Q: How does a binder grip a largely helical surface where acidic, basic and amide side chains mingle with aromatic and aliphatic ones? The target is a DUF2785 domain-containing protein from Paenibacillaceae, possibly just one domain of it, and the binder is a nanobody.

Target: MHFKLGETNTDSVFTRSFSMLVIPLLIMKHRESPFLSKEQIQQIKEKVFHSLQEERDYRGYDEEKGWAHAIAHAADALDDLAQCSELDKNDLITILDLVYEKMTITDRIYSDGEDERMVRPIISVLNRKMLSQTYVEQWIQSFGDVEKSSEFLPAFKQKNNIKNFLKSLYFRVKFYKVDADLCPTIEHTLFKFEKVYYS

Starting nanobody: EVQLVESGGGLVQAGGSLRLSCAASGFIESIFRTTWYRQAPGKEREWVAAIGTRRLTDYADSVKGRFTISRDNSKNTVYLQMNSLKPEDTAVYYCNVRARTDPGGFSDYWGQGTQVTVSS

Computed backbone of the complex, before any changes:
Amino acid sequence: MHFKLGETNTDSVFTRSFSMLVIPLLIMKHRESPFLSKEQIQQIKEKVFHSLQEERDYRGYDEEKGWAHAIAHAADALDDLAQCSELDKNDLITILDLVYEKMTITDRIYSDGEDERMVRPIISVLNRKMLSQTYVEQWIQSFGDVEKSSEFLPAFKQKNNIKNFLKSLYFRVKFYKVDADLCPTIEHTLFKFEKVYYS
Amino acid sequence: EVQLVESGGGLVQAGGSLRLSCAASGFIESIFRTTWYRQAPGKEREWVAAIGTRRLTDYADSVKGRFTISRDNSKNTVYLQMNSLKPEDTAVYYCNVRARTDPGGFSDYWGQGTQVTVSS
């Protein structure tokens, strides 16, 4: 029976991508006319958080485009979840920390707009008005305080990811009407990475 | 199996202080975040304070300036220092930890709670 190849008609990679694509639409409809229970929202939240926390799935992937699409889908899902009233302060803090972890990786430089996609859930968290401006400022500042690898290439890759993310965040905060004034904090954090060029 | 043990609760007069502890037993590879919640009888559970992996902290407005959350990395323990206690602070205090305990990812763990009673 080698003609059948052992695959089913349901492509597991396609099904996984389809589920992540459906989550934003599902959450959007829930926000318009609530129909999911708090428990169902919690289950969806954990699915999305798990997909971002499973480094095995991302680190073992050699296809850069597959990696970029997985991060982009997760960013969209985080953005939709951040807008759900069912997520509390604790959940919004978790979203910020997940984005921090993904934007501070050392094993590759993002090149497919992942930084711009990951800014979206941050803006949504800010618009929830549940986190203090002091906390958000500390979170931004922490990008300047990452523990640096003793090896050049991992440190270089991490630095590039951080700089790109902070520049994308800066643009949205400066030119998008966000109530909190975060531009000085982002500027000071970015300056920590540019001392050689400006001294 | 991971268990969280809250301690340090008790009865205290208004204006007094208590220090709550949240200690984890069992294997924990890493802690992502620790959060204190509280619940008074007949009321909804209230978020109180949280501390993340980089010592980032935030507080509910009702406790800001009076409560301080901190972490002892050597003991894998999180503390909530509660000063200037008011009768309104009377509640069961719960610790919630998001932690990695296996290679599969992070999960949320809850303690059983510790009673804090503030008398006038």

A: It has to pair charges and satisfy hydrogen bonds while covering the nonpolar patches. Every structure and outcome here comes from computational prediction, not measurement. Residues are numbered sequentially along each chain, not by an antibody scheme.

Q: Mutations are all in the binder, and each variant is compared with the working design, the best so far. What does p.Ala50Arg in CDR2 do?

A: It is predicted to be highly deleterious. Ala50 only grazes target Ile93, and with arginine no reliable complex emerges. A long, charged side chain probably lacks room here.

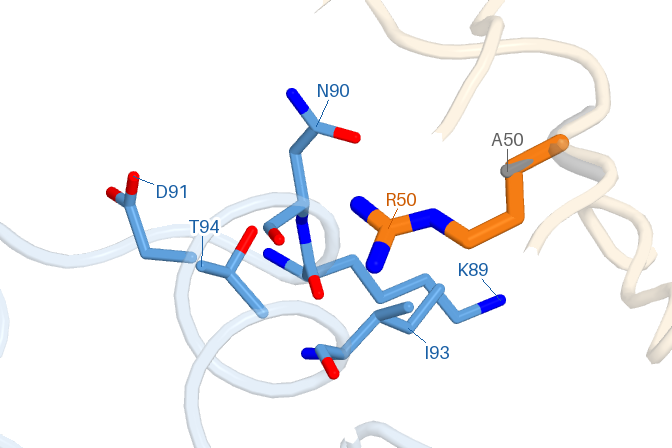
p.Ala50Arg overlaid on the earlier pose near target Lys89, Asn90 and Ile93, with the old side chain gray, the new orange and the target blue. In every panel, a dashed line is a polar contact in that particular model; only those that persist from model to model count as bonds in the text.

Q: And p.Thr35Ser in CDR1 with p.Phe106Leu in CDR3?

A: The pair is predicted to be very harmful. Thr35 hydrogen-bonds to and rests against target Asn90, while Phe106 lies against target Gln53. Both replacements are smaller and may loosen the packing, but the placement becomes uncertain and neither can be singled out.

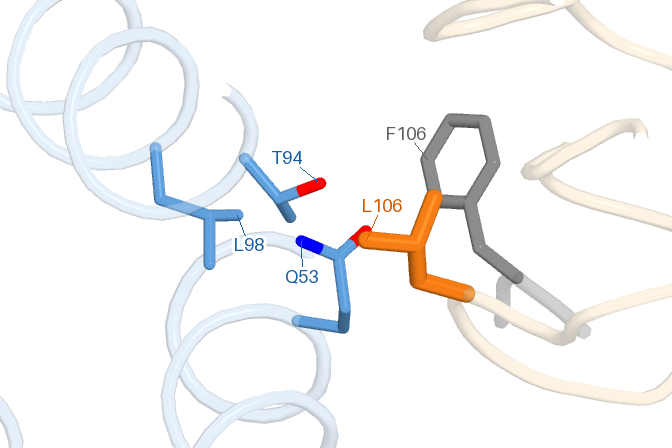
p.Phe106Leu with target Gln53, Thr94 and Leu98.

Q: What about p.Arg54Phe in CDR2?

A: A strongly deleterious effect is predicted. Arg54 forms a salt bridge with target Asp97, hydrogen-bonds to Ser142 and packs against Ser142 and Tyr100. Phenylalanine cannot supply those polar bonds, which may be why the model finds no convincing fit.

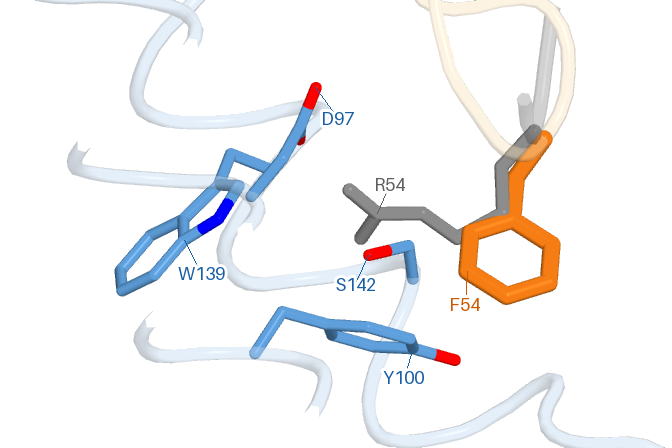
p.Arg54Phe overlaid on the earlier pose by target Asp97, Tyr100 and Ser142.

Q: How does p.Asn96Tyr in CDR3 fare?

A: It is predicted to be neutral and is not kept. Tyrosine preserves the hydrogen bond to target Asn90. Elsewhere, binder Arg98 gains a salt bridge to target Asp91 but nears Lys45, and binder Phe32 and Thr35 lose some packing. Gains and losses may cancel.

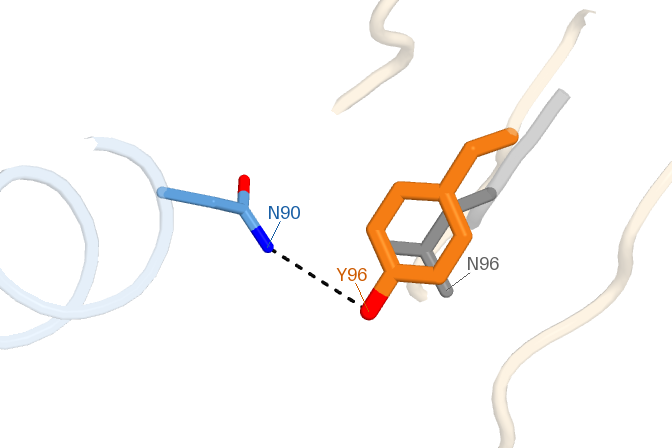
p.Asn96Tyr beside target Asn90.

Q: What happens with p.Arg54Lys?

A: This is predicted to be severely harmful, leaving no dependable pose. Lysine keeps the positive charge, so charge alone seems insufficient. Arginine's longer reach and flat, multi-donor guanidinium group may be needed to engage target Asp97 and Ser142 together.

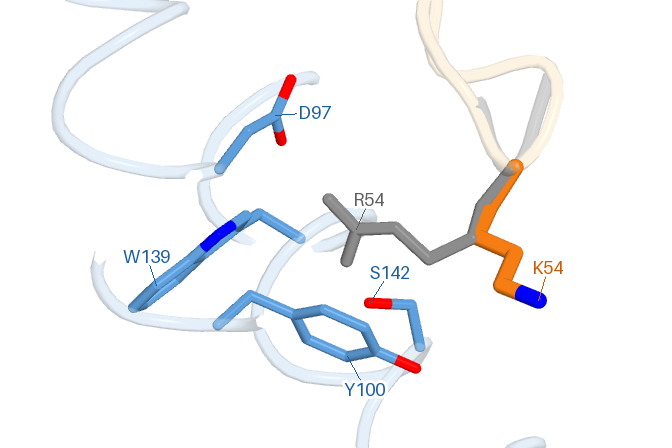
p.Arg54Lys overlaid on the earlier pose near target Asp97, Trp139 and Ser142.

Q: And p.Arg54Gln with p.Thr57Arg, both in CDR2?

A: Together they are predicted to be highly deleterious, and the docking becomes unreliable. Glutamine cannot form the salt bridge to target Asp97, while Thr57 only brushes target Tyr135 and Gln138. Losing Arg54 could suffice, though the second mutation's share is unknown.

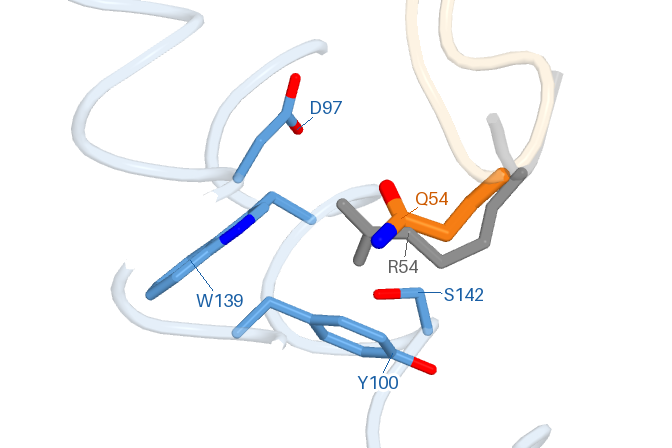
p.Arg54Gln with target Asp97, Tyr100 and Ser142.

Q: What of p.Phe32Leu in CDR1 with p.Arg100Val in CDR3?

A: The prediction is a very harmful effect. Phe32 lies across target Thr94, Asp97, Leu98 and Glu101, and Arg100 hydrogen-bonds to the backbone of target Gln53. Leucine offers less surface and valine's side chain cannot donate that bond, so either could explain why no clear pose remains.

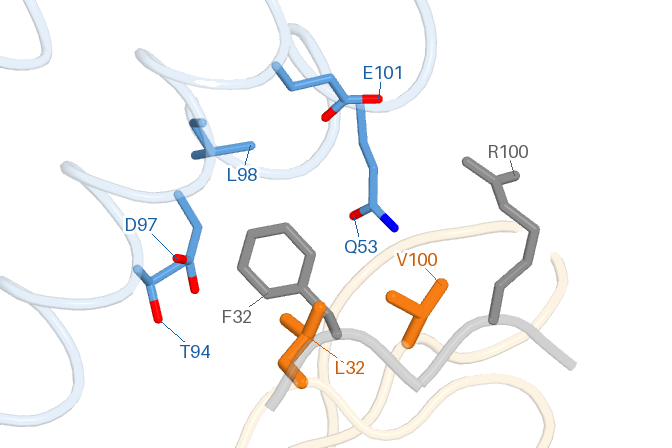
p.Phe32Leu and p.Arg100Val among target Gln53, Thr94, Asp97, Leu98 and Glu101.

Q: How about p.Ser30Glu in CDR1 with p.Gly104Asn in CDR3?

A: This variant is predicted to be beneficial and becomes the working design. Position 30 has no stable contact before or after. Gly104 skims target Glu54 and Arg56, and Asn104 skims only Glu54. Some contacts even disappear, including binder Asn96's hydrogen bond to target Asn90. The contacts do not explain the gain, and neither mutation can be credited alone.

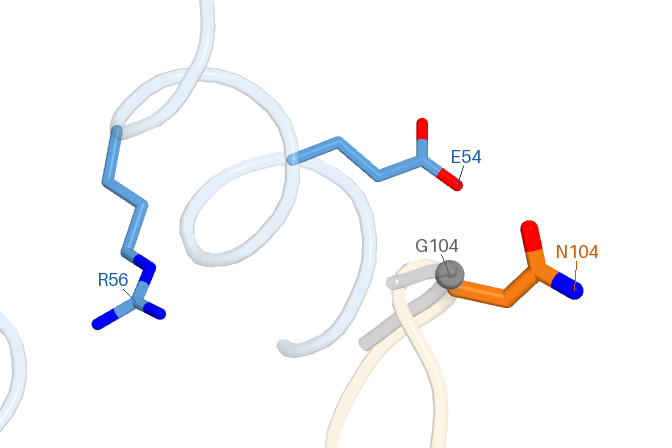
p.Gly104Asn near target Glu54 and Arg56.

Q: What do p.Arg54Gly and p.Leu56Phe in CDR2 do?

A: They are predicted to be strongly deleterious, with no trustworthy complex. Glycine removes the side chain that pairs with target Asp97. Leu56 nestles against target Tyr135, Gln138 and Trp139, where a ring might fit poorly, but its effect cannot be separated.

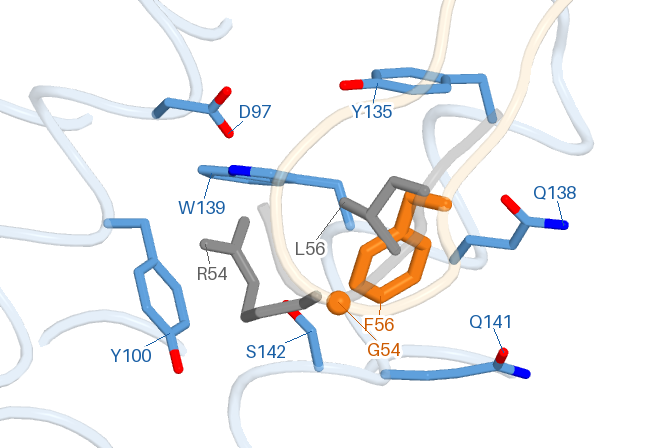
p.Arg54Gly and p.Leu56Phe overlaid on the earlier pose by target Asp97, Tyr100, Tyr135, Gln138 and Trp139.

Q: And p.Arg54Trp?

A: Tryptophan is predicted to be very harmful, and the binder's position becomes uncertain. Its ring could in principle stack on target Tyr100, but it has no charge for Asp97. Size and flatness apparently cannot replace arginine's combination of charge and hydrogen bonding.

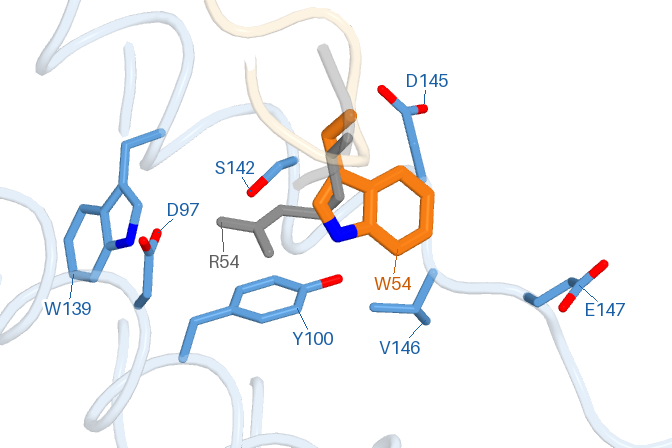
p.Arg54Trp with target Asp97, Tyr100, Trp139 and Ser142.

Q: What does p.Thr35His bring?

A: The change is predicted to be highly deleterious. Threonine's close, hydrogen-bonded fit with target Asn90 gives way to an unresolved interface. Histidine can also hydrogen-bond, so its bulk or geometry is the likelier problem.

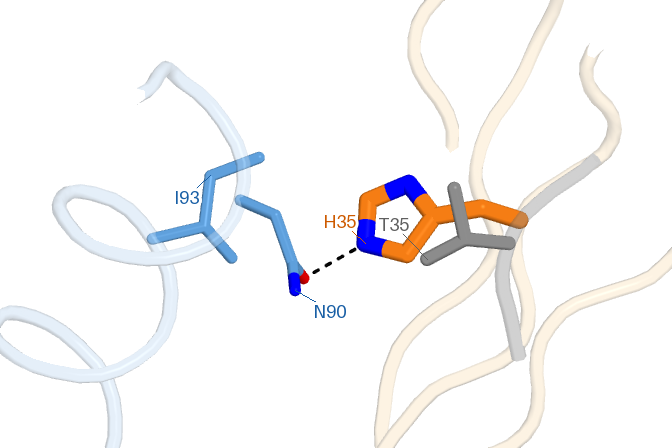
p.Thr35His beside target Asn90 and Ile93.

Q: How does p.Arg54Ile fare with p.Arg98Asn in CDR3?

A: Severe harm is predicted for this combination, which yields no credible pose. Arg54 pairs with target Asp97 and Arg98 with target Glu46, and neither replacement is charged. The result fits the other Arg54 variants, so it says little about Arg98 itself.

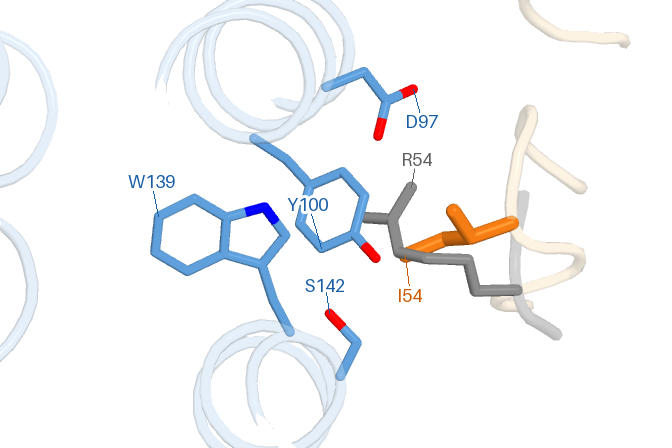
p.Arg54Ile near target Asp97, Tyr100 and Ser142.

Q: What about p.Tyr59Gly in CDR2?

A: It is predicted to be harmful, though less drastically. Both residues make only marginal contact with target Lys89, so the contacts offer no explanation. Glycine's flexibility might unsettle the strand carrying binder Asp58, which pairs with that lysine.

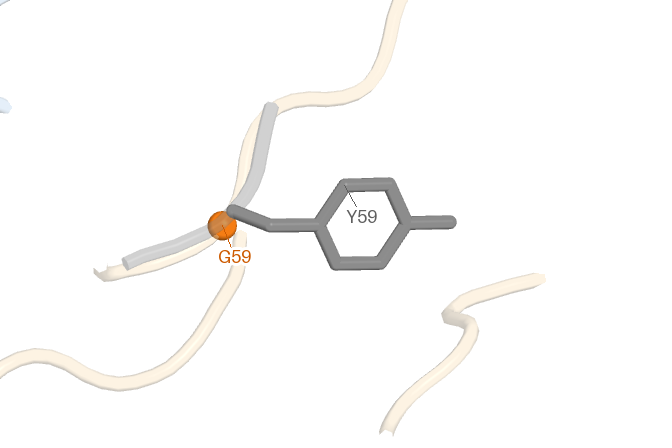
p.Tyr59Gly, with no target residue near enough to draw.

Q: And p.Arg100Trp?

A: A strongly deleterious outcome is predicted. In the working design, Arg100 sits near the like charge of target Arg56, yet removing that charge this way leaves no well-defined complex. The old contact does not account for this, although a rigid indole may be hard to accommodate.

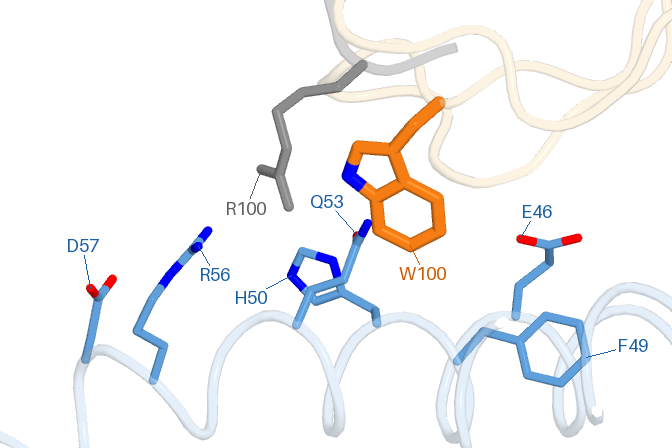
p.Arg100Trp with target Phe49, His50, Gln53 and Arg56.

Q: What does p.Arg33Met in CDR1 do?

A: It is predicted to be helpful and is carried forward. Arg33 leans on target Asn90 and hydrogen-bonds to Thr94, whereas methionine packs against both Asn90 and Ile93. Binder Arg98 takes over the bond to Thr94 and swaps target Glu46 for Asp91 as its salt-bridge partner, though it nears Lys45. Binder Asp108 also no longer sits close to the like-charged Glu46. A flexible, nonpolar chain plausibly suits Ile93 better, and the rearrangement may contribute.

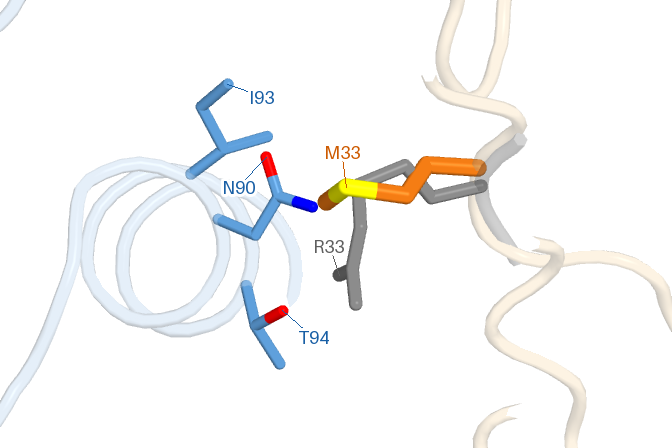
p.Arg33Met with target Asn90, Ile93 and Thr94.

Q: Which design is best overall?

A: The one carrying p.Ser30Glu, p.Arg33Met and p.Gly104Asn, predicted to be far better than the start, with a confidently modelled interface. In this model, Glu30 forms a salt bridge with target Arg56 despite lying near Glu101, and Asn104 hydrogen-bonds to target His50 and Asp57. Those contacts are absent when the two mutations first appear, so they are an uncertain explanation for that gain.

Final nanobody: EVQLVESGGGLVQAGGSLRLSCAASGFIEEIFMTTWYRQAPGKEREWVAAIGTRRLTDYADSVKGRFTISRDNSKNTVYLQMNSLKPEDTAVYYCNVRARTDPNGFSDYWGQGTQVTVSS

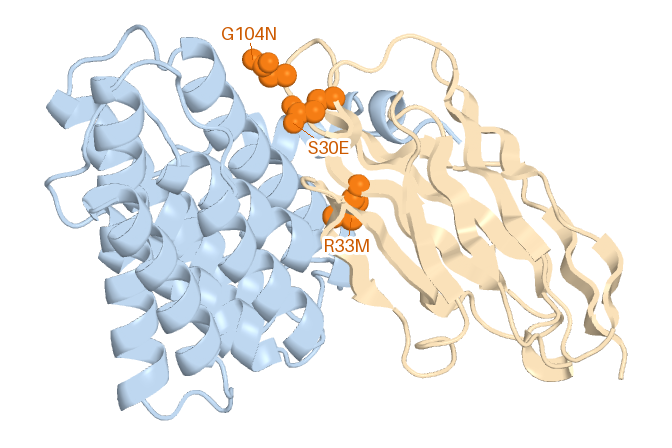
The final complex, target pale blue and binder pale orange, with side chains that differ from the start as orange spheres.

Q: So what does this target want from a binder?

A: The predictions most clearly favor arginine at binder position 54, engaging target Asp97, Tyr100 and Ser142. Even lysine does not substitute. Around target Asn90 and Ile93, they favor compact Thr35, small Ala50 and nonpolar Met33.

The modelled packing also rests on binder Phe32 and Phe106 over target Thr94 and Leu98, and on binder Leu56 against target Tyr135 and Trp139, though these positions change only in paired variants. Binder Asp58 and Arg98 supply opposite charges to target Lys89 and Asp91, and Glu30 and Asn104 are favored as a pair.

The predictions argue against replacing Arg54, adding bulk at 35 or 50, and placing glycine at 59 or tryptophan at 100.